# Nanobody substitutions against a putative methyltransferase from Sandaracinus amylolyticus

Target sequence: MAKPRARDPEETPPFERVQALVKRIPRGRVATYGQLSRMIDGRLTPVGVGWAIRAASDAIPWQRVVGAKGRISTEREHPGLQREMLESEGVRFDDEGRVDLERHGWEPSVR

Starting nanobody (numbered sequentially, like the target): DVQLVESGGGLVQPGGSLRLSCAASESSFSSNTMAWYRQGPGEQRELVAVITSGGKTAYADSVKGRFTISRDNAKNMVYLLMSNLRPEDTAVYYCNRFEGGPWGQGTQVTVSS

The predicted pose of the binder on its target:
């Protein structure tokens, strides 16, 4: 199937596309910032994906998004919150505090 | 495609405040996430704040609680209110669409005791 068509600049802002994808990540699964960046065709860098998530953190399952190799972010104001939330979903961490992506990585279905 | 002009910079003492302005062309401004970036001496440009088309905001940890980004879609303006300024906030400040380009000249903010 032909993938590309002319893009209307006002049709699908990339922040909203990332946020919609994050809502699809199932409980107990995670995606990386890089994976989400690739799923929106690089419209945002992985860093940019992180900013899209921070801007909507009260409305999306932000805890299910992790860094490369399963690294989770450290927040000065809420240390350990992301890990605690993921553990409540059944996500396991290794001895270095990283999520096992082979076990918990999100593999979205192709429709 | 989008023209962006930054203004409002200047020299200020530590603890002071400044309000930066960004005038954007009308083209697709209201549907874009807008951002303020800064580049200090010898440093790479870093993002300091974003504001979505719907008004949601996020901030770099270094400025959270001190800087406020806002937008006026009727005037195609983005603002950055900077409070409790510190010497490390000294930089050229740039406005742009998030992860966009090209860059304008920016506006210099200097915080010096």
């Amino acid at each position: 199937m032909a993938k590309p068509r002319a893009r209307d600049p006002e049709e699908t802002p990339p922040f909203e596309r990332v946020q919609a994808l994050v809502k699809r990540i199932p409980r107990g699964r995670v995606a990386t910032y890089g994976q989400l960046s690739r799923m929106i065709d690089g419209r945002l860098t992985p860093v940019g994906v992180g900013w899209a998530i921070r801007a909507a953190s009260d409305a999306i399952p932000w805890q299910r998004v992790v860094g490369a190799k399963g690294r989770i972010s450290t927040e000065r104001e809420h240390p350990g919150l992301q890990r605690e939330m993921l553990e409540s979903e059944g996500v396991r961490f290794d001895d270095e505090g990283r999520v096992d992506l082979e076990r918990h990585g999100w593999e979205p279905s192709v429709r | 495609d989008v023209q962006l002009v930054e203004s409002g910079g200047g020299l200020v003492q530590p603890g002071g405040s400044l309000r930066l302005s960004c005038a954007a062309s009308e083209s697709s401004f209201s549907s874009n996430t807008m951002a303020w970036y800064r580049q200090g001496p010898g440093e790479q440009r870093e993002l300091v704040a974003v504001i979505t088309s719907g008004g949601k905001t996020a901030y770099a940890d270094s400025v959270k609680g001190r800087f406020t980004i806002s937008r006026d879609n009727a005037k195609n303006m983005v603002y950055l209110l900077m409070s409790n300024l510190r010497p490390e906030d000294t930089a050229v400040y740039y406005c742009n669409r998030f992860e966009g380009g090209p860059w304008g000249q920016g506006t210099q903010v200097t915080v010096s005791s």

All structures, and all judgments of whether binding rose, fell or held, were computed rather than measured.

## 1. A58L and E99D

In the binder's CDR2, Ala58 lay against target Trp51, Arg54 and Ala55, while Glu99 in CDR3 hydrogen-bonded to target Thr45 and Gly48. Predicted binding after both substitutions was sharply reduced. The candidate could not be placed reliably, leaving the cause unclear.

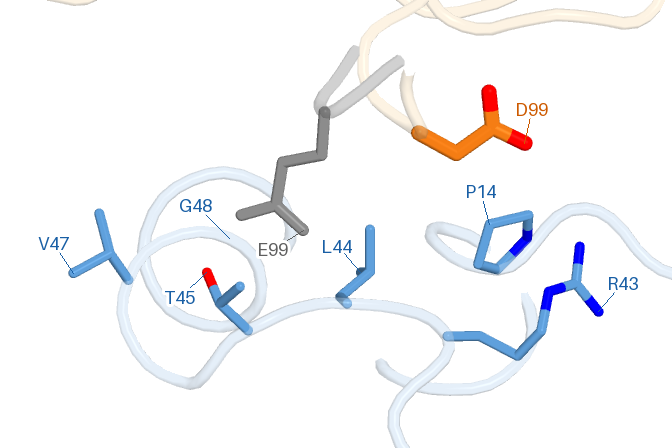
E99D overlaid on the earlier pose near target Thr45 and Gly48, with the old side chain gray, the new one orange and target residues blue. The close-ups each come from a single predicted structure, whose polar contacts are dashed; some don't hold up in repeat predictions, and the text doesn't count them.

## 2. Y59A, F98G and E99D

Binder Tyr59 hydrogen-bonded through its backbone to target Arg54, Phe98 nestled among target Phe15, Leu44, Gly48 and Trp51, and Glu99 reached Thr45. With these substitutions, binding was expected to be far poorer. No dependable pose emerged, perhaps because CDR3 lost its aromatic anchor while its acid was shortened.

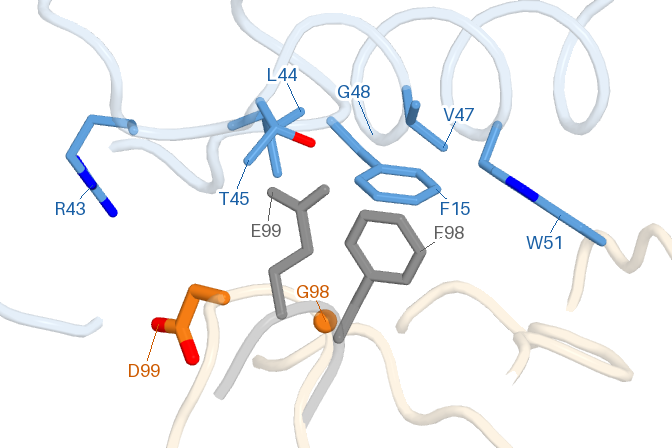
E99D and F98G overlaid on the earlier pose near target Phe15, Thr45 and Trp51.

## 3. F98G and G100Y

This candidate removed the Phe98 ring from the target's hydrophobic patch and enlarged binder Gly100, which had no lasting contact. The pair impaired modelled binding. The pose was uncertain, and tyrosine apparently did not compensate for the missing ring.

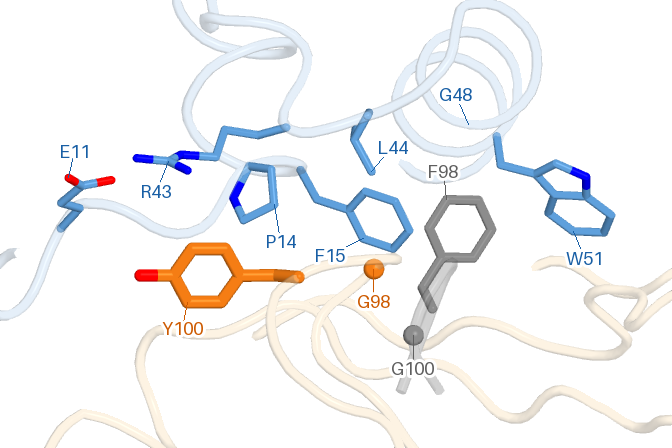
F98G and G100Y near target Phe15, Arg43 and Trp51.

## 4. T52L, T57I and A58V

In CDR2, Thr52 contacted target Phe15, Thr57 grazed Ala55, and Ala58 met Trp51, Arg54 and Ala55. Predicted binding was reduced by the three more hydrophobic side chains. Without a trustworthy pose, none could be singled out.

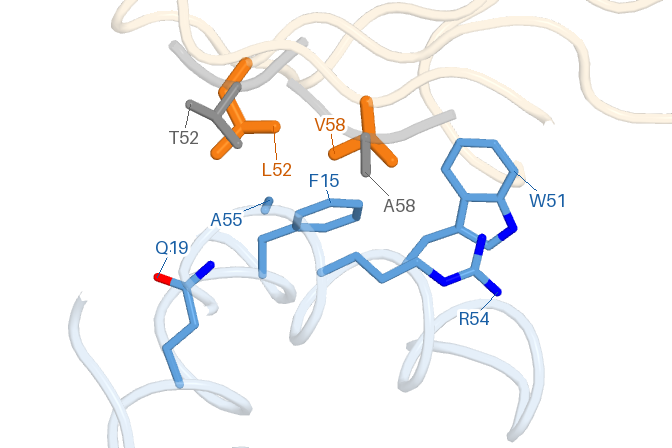
A58V and T52L near target Phe15, Trp51 and Ala55.

## 5. S31T, Y59R and F98M

Ser31 in CDR1 brushed target Pro9 and Pro13, Tyr59 bonded to Arg54, and Phe98 occupied the patch around Phe15. Once they were replaced, binding was expected to be much poorer. The complex was not confidently modelled; flexible methionine may have stood in poorly for a flat ring.

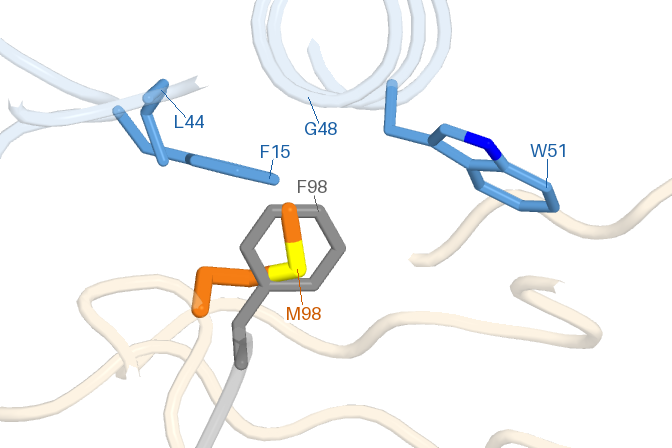
F98M near target Phe15, Leu44 and Trp51.

## 6. T33D, V50P and Y59F

Binder Thr33 rested on target Phe15, Val50 rested on Trp51, and Tyr59 bonded to Arg54. The substitutions barely altered modelled binding and were not kept. Asp33 added a hydrogen bond to the Phe15 backbone, and Pro50 touched both target rings. Phe59 retained the Arg54 bond, which required no hydroxyl.

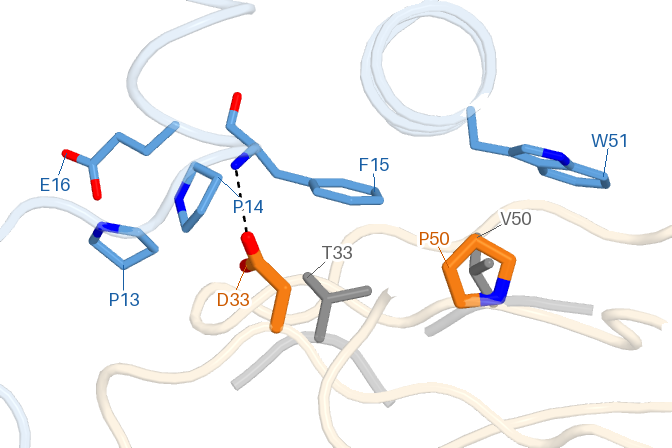
V50P and T33D near target Phe15 and Trp51.

## 7. A58L, F98G and G100Y

Binder Ala58 bordered target Trp51, Arg54 and Ala55, Phe98 filled the hydrophobic patch, and Gly100 was unengaged. Predicted binding improved, and this candidate became the current lead.

The pose shifted. Leu58 lay against Trp51 and Arg54, Gly98 only skimmed the patch, and Tyr100 met target Arg43 and hydrogen-bonded to the Arg5 backbone. Binder Thr33 gained hydrogen bonds to Glu16, and Lys56 bonded to the Ala55 backbone. Thr52 left Phe15, while Tyr59 and Asp61 released Arg54. Only A58L separated this candidate from candidate 3, so leucine made the difference in this background, probably through fuller nonpolar contact with the target helix.

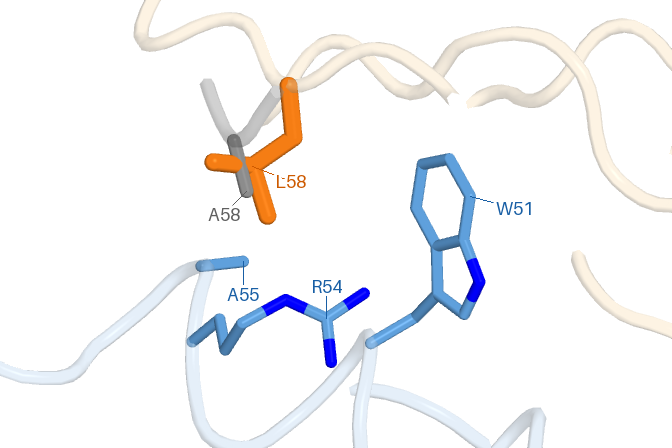
A58L near target Trp51, Arg54 and Ala55.

## 8. V50I and G98V

In the current lead, Val50 touched target Phe15 and Trp51, and Gly98 skimmed Phe15 and Leu44. With both enlarged, binding was expected to be poorer. Ile50 kept its partners and Val98 met Phe15, but binder Thr33 lost its bonds to Glu16, and Glu99 lost its bond to the Thr45 backbone. The added bulk may have pushed these polar pairs apart.

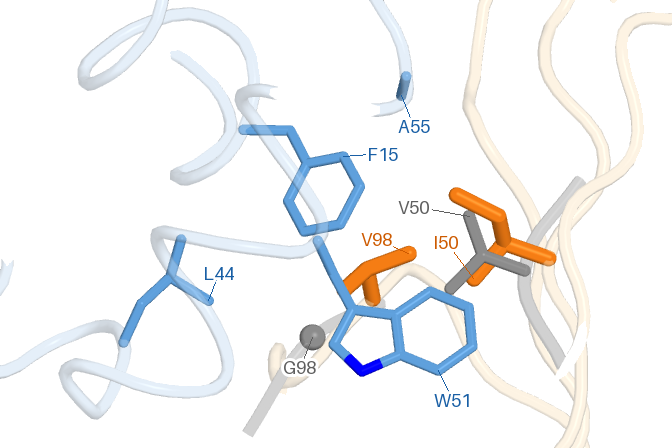
V50I and G98V near target Phe15 and Trp51.

## 9. N32P

Asn32 in CDR1 sat against target Pro13. Proline boosted modelled binding greatly and entered the current lead. Pro32 kept that contact, and binder Arg97 also reached Pro13. The nonpolar target ring may have preferred a hydrocarbon neighbor to a short polar amide.

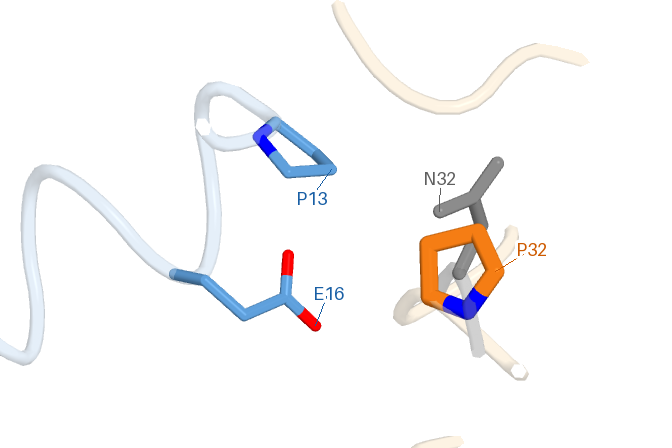
N32P near target Pro13 and Glu16.

## 10. S27A and T52I

Binder Ser27 had no persistent contact, and Thr52 lightly touched target Ala55. Predicted binding after the substitutions was sharply reduced. Ala27 remained unengaged and Ile52 settled against Ala55, so the contacts did not explain the drop.

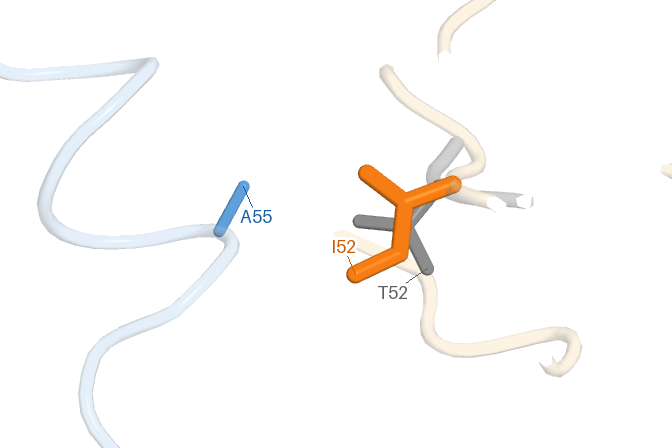
T52I beside target Ala55.

## 11. P32R

Binder Pro32 lay against target Pro13. With arginine there, binding was expected to be comparable, and proline was retained. Arg32 also contacted Pro13, plausibly through its aliphatic stem, suggesting that proline's rigidity was not essential.

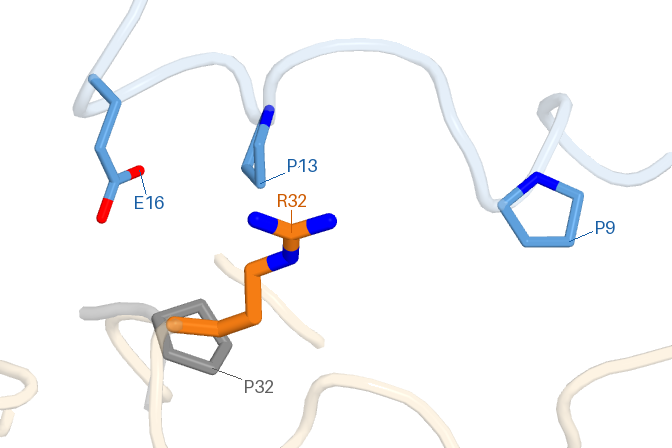
P32R near target Pro9, Pro13 and Glu16.

## 12. T33V and Y100R

Binder Thr33 touched target Phe15 and hydrogen-bonded to Glu16, while Tyr100 leaned on Arg43. The pair severely impaired modelled binding. Val33 kept Phe15 but lost Glu16, and binder Arg97 left Pro13. Arg100 bonded to the Gly42 and Arg43 backbones and spread along Arg43 to Thr45. Losing the threonine hydroxyl, or adding positive charge beside target arginines, may have outweighed those gains.

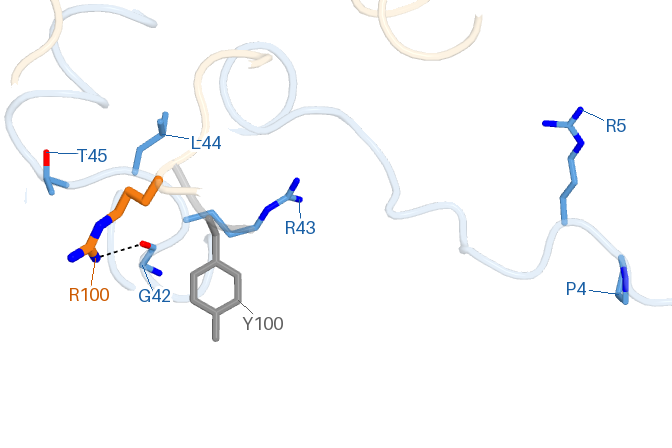
Y100R near target Gly42, Arg43 and Thr45.

## 13. F29Y and E99D

Phe29 in CDR1 contacted target Pro13 and Glu16, and Glu99 touched Leu44 and hydrogen-bonded to Arg43 and Thr45. Predicted binding improved, and both substitutions joined the current lead. Tyr29 kept the same partners, whereas Asp99 met target Pro14 and formed salt bridges with Arg7 and Arg43. The shorter acid, part of unsuccessful candidates in the starting background, appeared well placed between these arginines in the shifted pose.

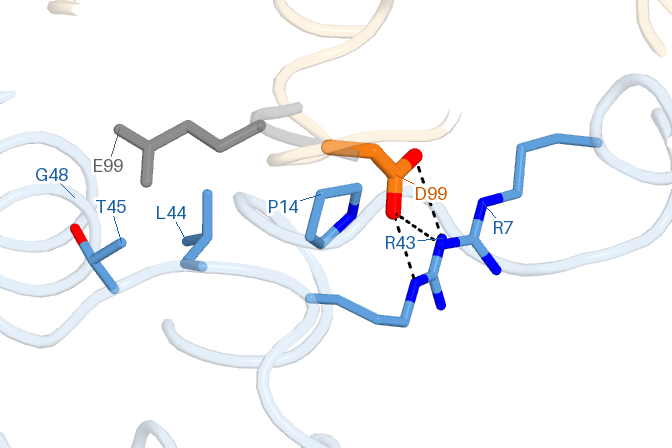
E99D near target Arg7, Pro14 and Arg43.

## 14. Y29F

This reversion removed the hydroxyl from binder Tyr29, which lay against target Pro13 and Glu16. Binding was expected to be comparable, and tyrosine stayed. Phe29 made no stable contact, suggesting that this position mattered little and that E99D had supplied most of the preceding gain.

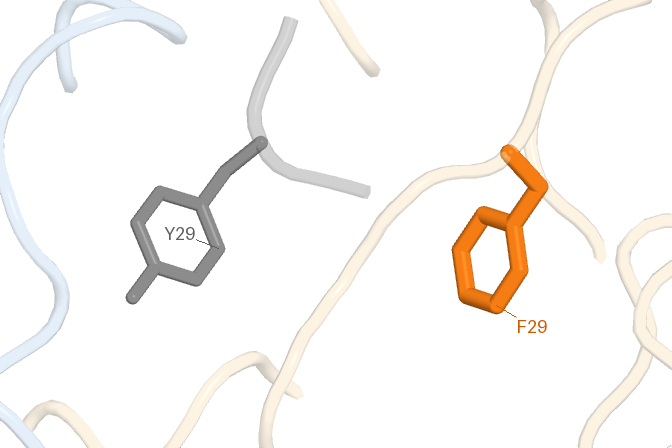
Y29F with the old binder overlaid on the new pose and no target residue close enough to be drawn.

## 15. Y59H and G101L

Binder Tyr59 grazed target Trp51, and the backbone of Gly101 hydrogen-bonded to target Arg7. The pair impaired modelled binding. His59 still grazed Trp51, but Leu101 made no lasting contact. Asp99 lost Pro14 and traded its Arg43 salt bridge for backbone hydrogen bonds; binder Arg97 left Pro13, although Ala35 gained Phe15. Glycine may have permitted a CDR3 shape that leucine disfavored.

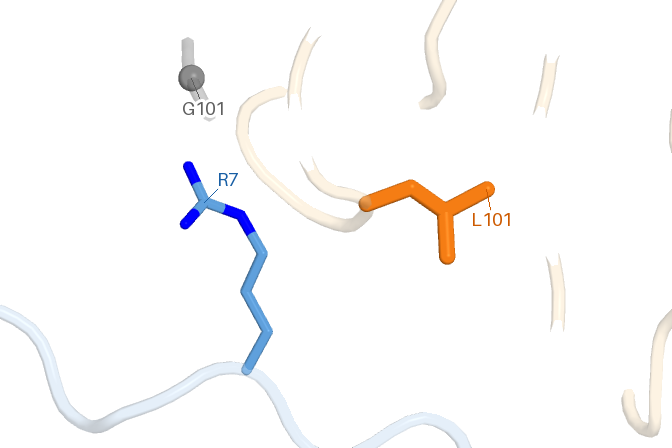
G101L near target Arg7, with the old binder overlaid on the new pose.

## 16. V50F and G98Y

Binder Val50 contacted target Phe15 and Trp51, and Gly98 lay loosely beside Pro14, Phe15, Arg43 and Leu44. Predicted binding with aromatics at both positions was sharply reduced. No reliable pose was found, possibly because the rings overcrowded the space around Phe15.

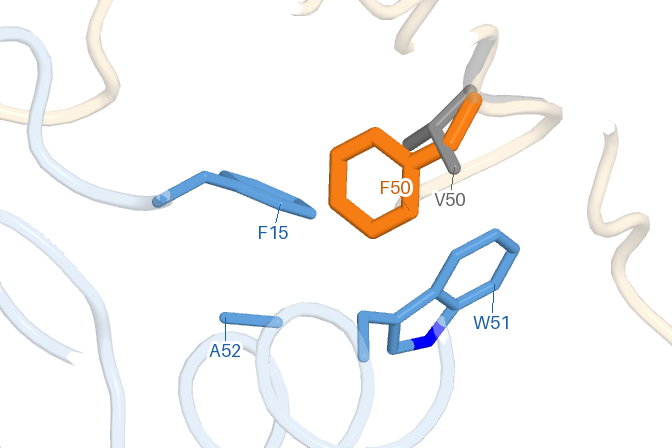
V50F overlaid on the earlier pose near target Phe15 and Trp51.

## The final design

Candidate 13 was the best overall, carrying F29Y, N32P, A58L, F98G, E99D and G100Y. Its interface was modelled with confidence, and its predicted binding far exceeded that of the starting nanobody.

Final sequence: DVQLVESGGGLVQPGGSLRLSCAASESSYSSPTMAWYRQGPGEQRELVAVITSGGKTLYADSVKGRFTISRDNAKNMVYLLMSNLRPEDTAVYYCNRGDYGPWGQGTQVTVSS

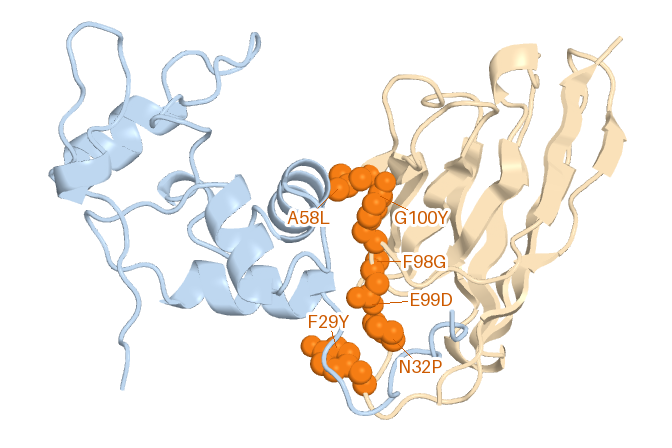
The final complex, with the target pale blue, the binder pale orange and side chains that differ from the start as orange spheres.

## What the predictions favored

The predictions favored nonpolar cover for target Phe15 and Trp51, provided by a compact binder Val50, Leu58 and framework Leu47 and Ala60. In CDR1, they favored proline or arginine over asparagine at position 32, against target Pro13, and a hydrogen-bonding threonine at 33 for Glu16. Position 29 accepted either phenylalanine or tyrosine. In CDR3, the preferred arrangement placed a short acid at 99 between target Arg7 and Arg43, with tyrosine at 100 and glycines at 98 and 101.

In this pose, the predictions argued against extra bulk at binder positions 50, 98 and 101, larger hydrophobic residues at 52, valine at 33 and arginine at 100. Each was tested only alongside other substitutions, so these cautions remained tentative. Context also mattered: F98G with G100Y helped predicted binding only when Leu58 accompanied them.